Designing a minibinder for SdhE

The target is the FAD assembly factor SdhE from Gammaproteobacteria.

Target sequence: MKDPANHDFFEHPEKLRWACRRGMLELDVLLGNFLSEAYPELAREDKKRFVALLNCSDPELFAWLMGSATPEDSDLARITEIIHSHALSRF

Starting binder: PSKEEAKRKLRRKLRKLMLENPNHEISGSIMAEIWDEFSDKLGLSYEEMMEILDEVRAEVRAEQ

Every structure and binding outcome here is predicted by computer, and none is measured.

Is M31W/W35H bad news for binding? Yes, it is predicted to be very bad news. In the starting design, both helix 2 residues lie against target W18, and binder W35 also covers target E14 and K15. The mutant cannot be placed reliably, so a spoiled fit around W18 is only an inference.

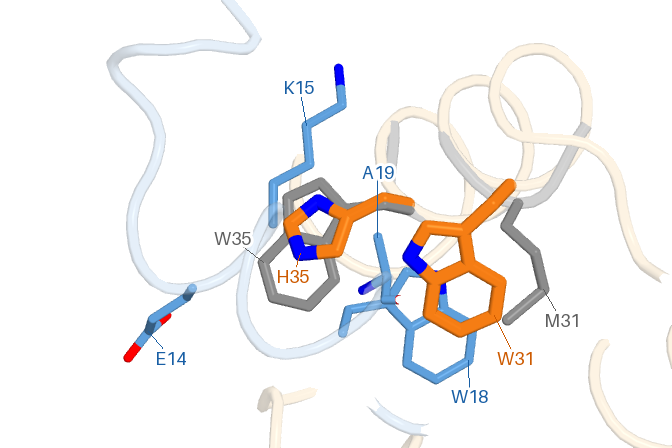
M31W/W35H is overlaid on the earlier pose near target E14, K15 and W18, with old side chains gray, new ones orange and target residues blue. Each close-up shows one of several predicted models, with close polar atoms joined by dashes; the description keeps to bonds found in a majority of the models.

Would G28N/M49W compromise the binder's hold? Yes, severely, according to the prediction. Binder G28 grazes target L54 and N55, while M49 on the binder's helix 3 meets target W18. Either larger side chain might crowd the interface, but there is no dependable structure to check.

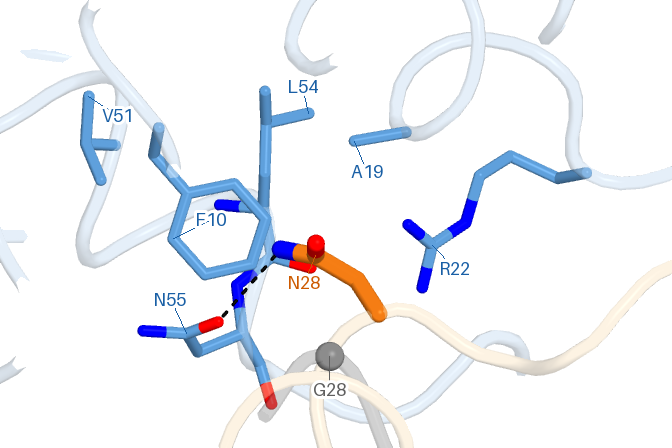
G28N is shown near target L54 and N55.

What does M31D/W35F do to affinity? Predicted affinity decreases, again without a trustworthy pose. A charged aspartate may suit target W18 less well than methionine, and phenylalanine offers less surface than tryptophan, but their effects cannot be separated.

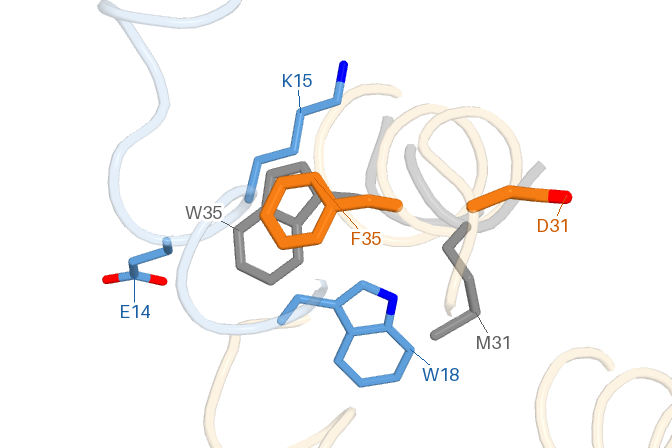
M31D/W35F is shown with target E14, K15 and W18.

How does S29R/W35Y/M49N affect the favourability of binding? It falls sharply in the model. Originally, the backbone of binder S29 hydrogen-bonds to target N55, and binder W35 and M49 flank target W18. The mutant's placement is uncertain, though a thinner, more polar surround for that ring is a plausible cost. The starting design remains the current lead.

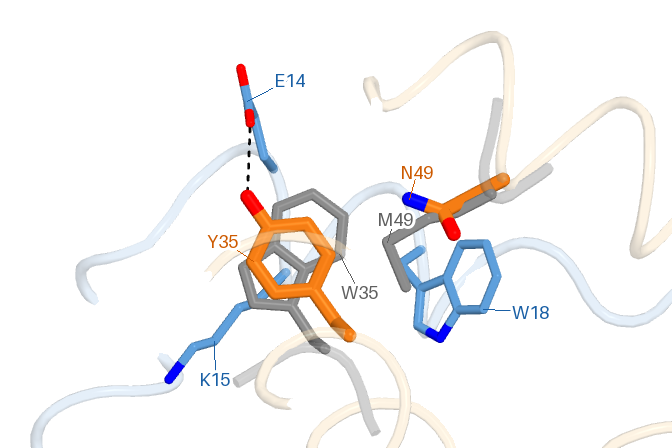
W35Y/M49N is shown with target E14, K15 and W18.

Is H24Q/Y46A bad news for binding? No, the prediction is neither good nor bad. Binder Y46, on helix 3, spans target E14, R17 and W18, whereas alanine reaches only E14. The new loop glutamine brushes the target around G23 and D58. As the pose shifts, binder E25 leaves target D58 and binder R57 gains a salt bridge to target D28, perhaps offsetting the lost surface. Neither substitution is kept.

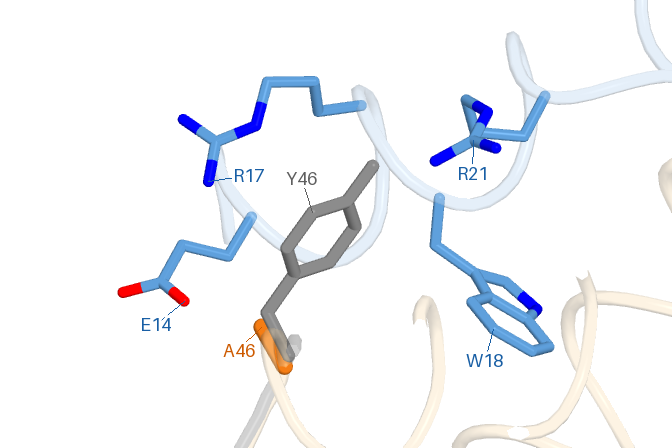
Y46A is shown with target E14, R17 and W18.

Would W35S/R57Y loosen the hold? Probably not, as the modelled hold stays about the same. Serine gives up most of the tryptophan's contact, while tyrosine on helix 3 rests against target R21 and G23 without arginine's hydrogen bond to the R21 backbone. The binder shifts and brings its I34 against target W18, which may compensate. The current lead is unchanged.

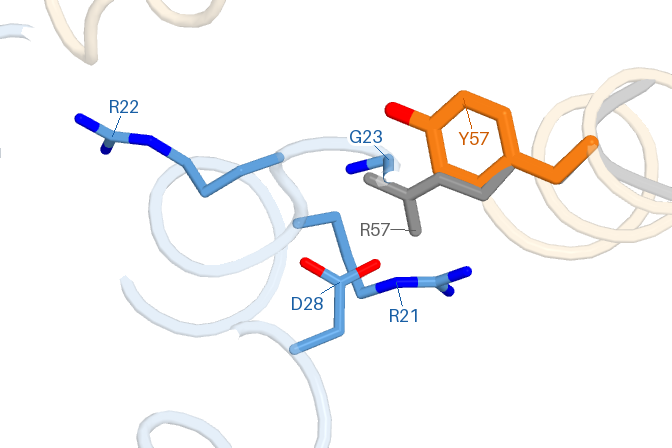
R57Y is shown near target R21 and G23, with the old binder overlaid on the new pose.

What effect does I26Y/M31R have on affinity? Predicted affinity increases. Binder R31 retains the backbone hydrogen bond to target W18, lies along target R22 despite their like charges, and forms a salt bridge with target D58. In the binder's loop, Y26 skims target S57 and D58, and H24 replaces E25 as a hydrogen-bonding partner of D58. Binder G28 also bonds to the backbone of target N55. Giving D58 a basic neighbour in place of an acidic one plausibly helps, though neither substitution is tested alone. This mutant becomes the current lead.

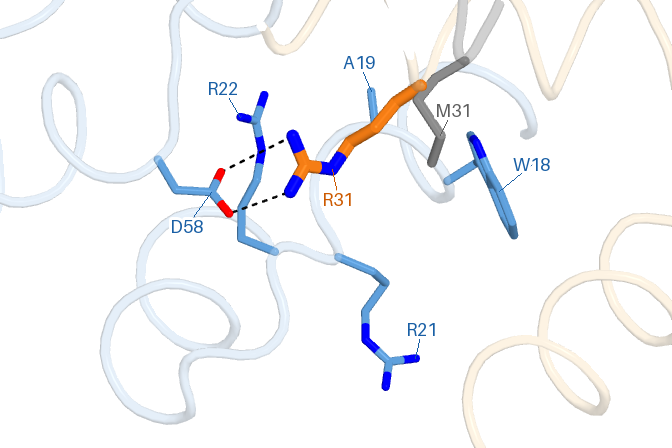
M31R is shown with target W18, R22 and D58.

How does the favourability of binding respond to R31V/M49G? It is predicted to drop steeply. Valine touches target W18 but cannot pair with target D58, and glycine removes most of methionine's contact with W18. Binder H24 also loses D58. Weakening both patches together probably explains the decline.

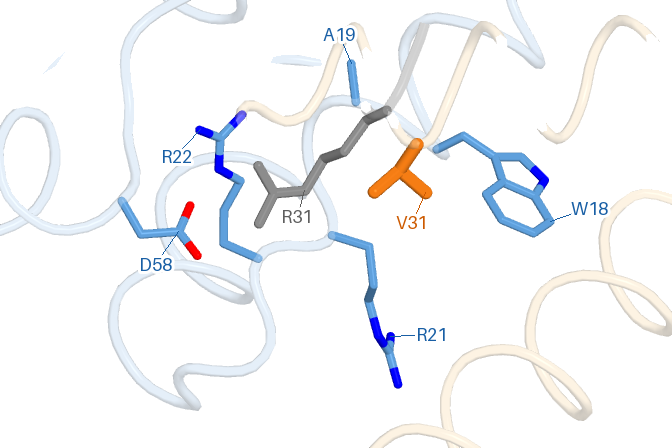
R31V is shown with target W18, R22 and D58.

Is R31V/Y46Q bad news for binding? Yes, the computed loss is large. Valine sits against target W18 and A19 with no salt bridge, and glutamine only skims target E14 and R17, where tyrosine covered both and W18. The pose shifts as well. Both substitutions may contribute, and the current lead keeps R31.

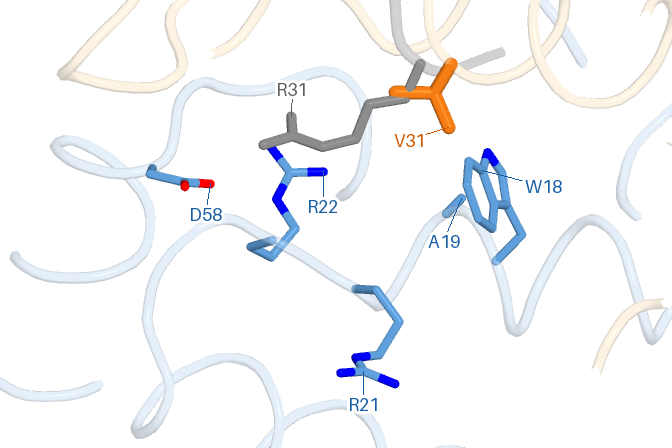
R31V is shown beside target W18, A19 and D58.

Would H24I/D54R compromise the hold? Yes, the expected hold is far weaker. Isoleucine loses histidine's hydrogen bond and contact with target D58. On helix 3, the charge reversal turns a salt bridge with target R21 into a meeting of positive charges, a likely source of repulsion. The mutant is discarded.

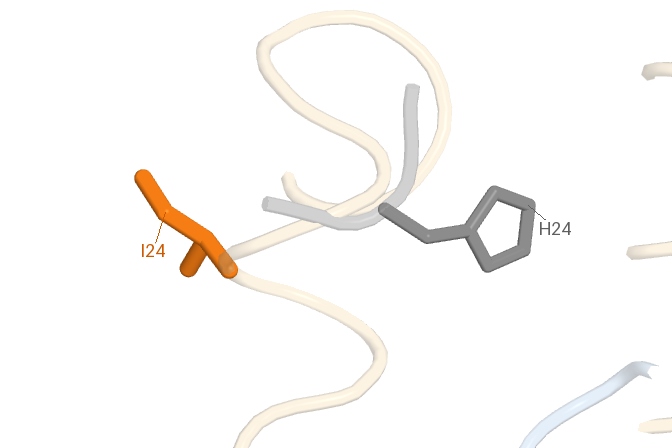
H24I is shown with the old binder overlaid on the new pose and no target residue near enough to draw.

What does Y26I/Y46L/M49L do to affinity? Modelled affinity decreases, so the current lead stands. Both leucines keep their predecessors' partners around target W18. Restoring binder I26, however, removes a light touch on target S57 and D58, while binder H24 lets go of D58 and binder G28 loses its bond to target N55. This suggests that the trouble lies near the loop.

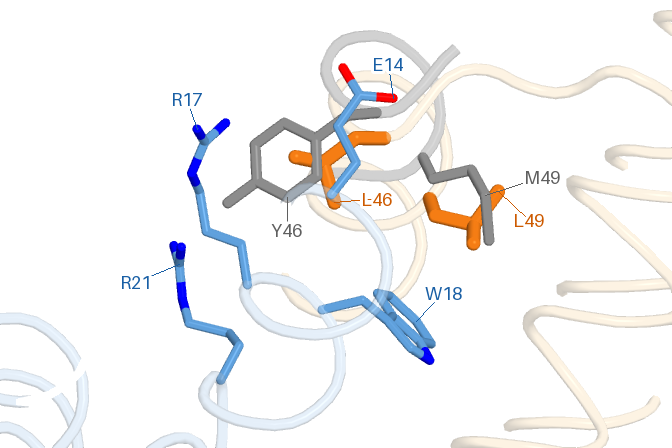
Y46L/M49L is shown with target E14, R17 and W18.

How is the favourability of binding affected by G28P/M49L? It goes down in the prediction, and the pair is dropped. Leucine still meets target W18. Proline touches target N55 but loses glycine's backbone hydrogen bonds with N55 and C56, and binder H24 parts from target D58. Proline lacks an amide hydrogen and restricts the backbone, making it the likelier cause.

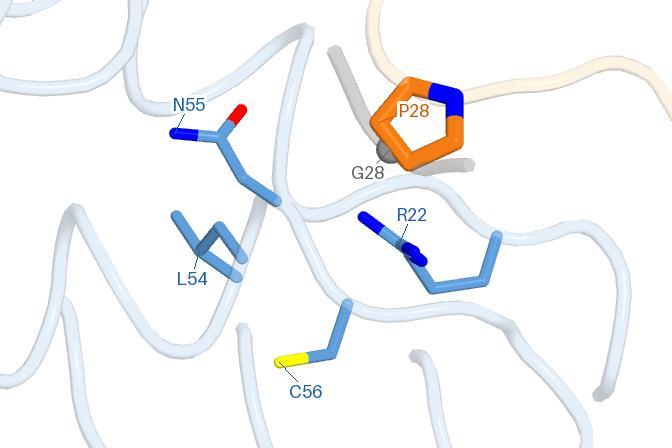
G28P is shown with target L54, N55 and C56.

Is M18F/E25S/Y46L bad news for binding? No, it is predicted to be good news, and all three substitutions join the current lead. Leucine covers target E14, R17 and W18 as tyrosine did. Binder position 18, on helix 1, still makes no lasting target contact, and position 25 still grazes target S57 and P59. Elsewhere, binder S27 and R31 gain hydrogen bonds to the backbones of target N55 and R21, respectively, while binder H24 loses one to target D58. The substituted residues' own contacts do not explain the gain.

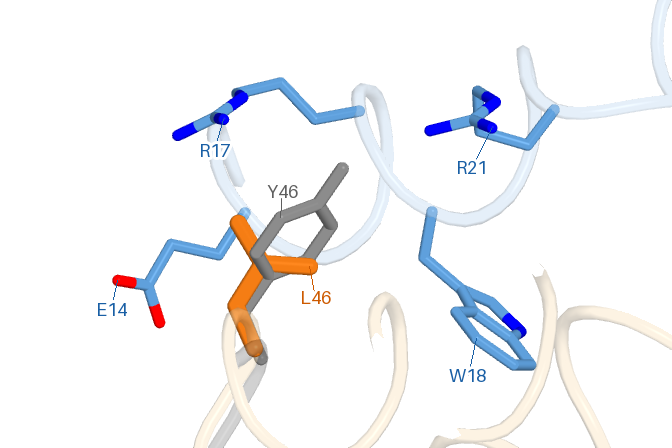
Y46L is shown with target E14, R17 and W18.

Would D54G/R61L weaken the hold? Yes, greatly, in the model. Glycine forfeits the salt bridge to target R21, and leucine loses arginine's hydrogen bond to the backbone of target G23. Binder S27 and G28 also lose their bonds around target N55, suggesting that these helix 3 contacts help seat the whole binder. Neither substitution is kept.

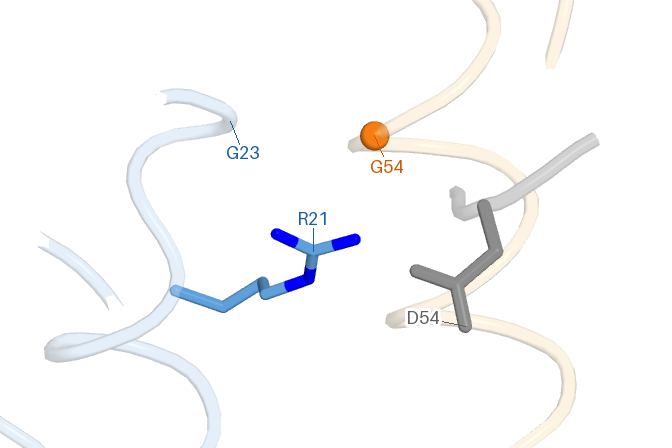
D54G is shown with target R21 and G23.

What effect does M49L/M50E have on affinity? Computed affinity increases, making this the current lead. Leucine maintains contact with target W18. Glutamate lies against target W18 and R21 as methionine did, and adds a salt bridge to R21 beside that of binder D54. The extra charge pair is a plausible reason, although a contribution from leucine cannot be excluded.

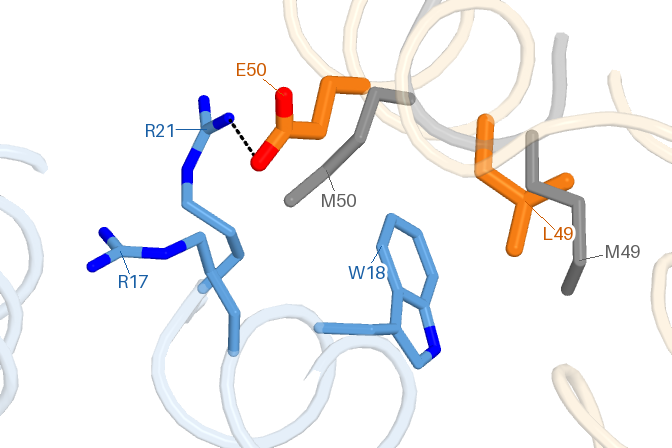
M49L/M50E is shown with target R17, W18 and R21.

How does S25N/E50G affect the favourability of binding? It is predicted to go down. Asparagine, like serine, only brushes target S57 and P59, but glycine loses the salt bridge to target R21 and most contact with target W18. Binder R31 and R57 gain salt bridges to target D58, apparently without making up the difference. The current lead stays.

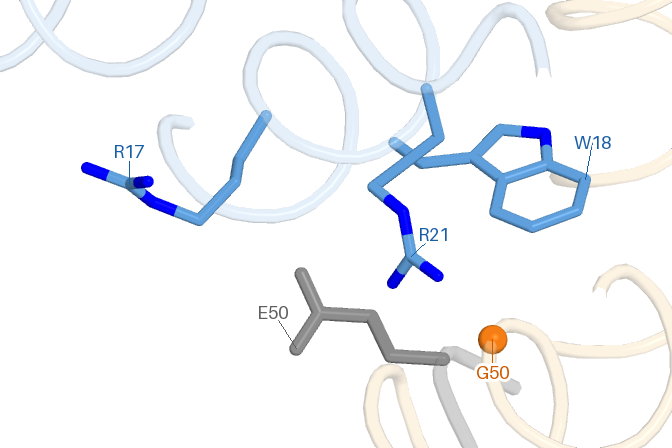
E50G is shown with target R17, W18 and R21.

The best design overall carries M18F/E25S/I26Y/M31R/Y46L/M49L/M50E and is predicted to bind far better than the start.

Final binder: PSKEEAKRKLRRKLRKLFLENPNHSYSGSIRAEIWDEFSDKLGLSLEELEEILDEVRAEVRAEQ

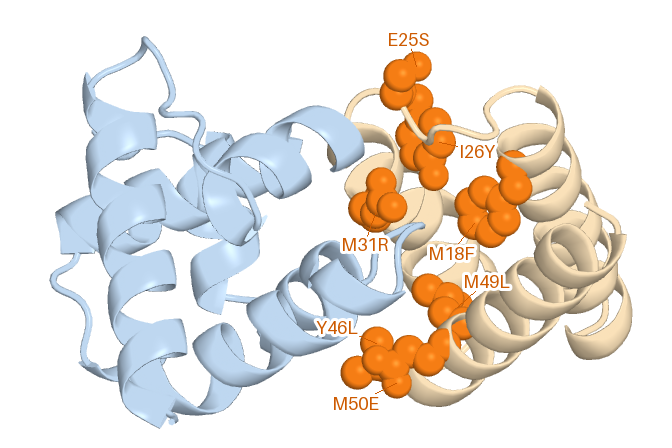
The final complex is shown with the target pale blue, the binder pale orange and the substituted side chains as orange spheres.

The predictions favour a binder that surrounds target W18 with nonpolar side chains, here I34, W35, L46, L49 and L53. Position 46 need not be aromatic, and small residues at 35 or 46 are tolerated in mutants whose pose shifts. They also favour acidic side chains at binder positions 50 and 54 facing target R21, and arginine at 31, which in the final model lies along target W18, A19 and R22 and bonds to the R21 backbone. Binder H24 beside target D58, and G28 against the backbone of target N55 and C56, hold the other edge, with Y26 possibly lending support.

Because the substitutions come in groups, the warnings are inferences: avoid proline or asparagine at binder position 28, valine, aspartate or tryptophan at 31, glycine, asparagine or tryptophan at 49, and removing or reversing the negative charges that face target R21.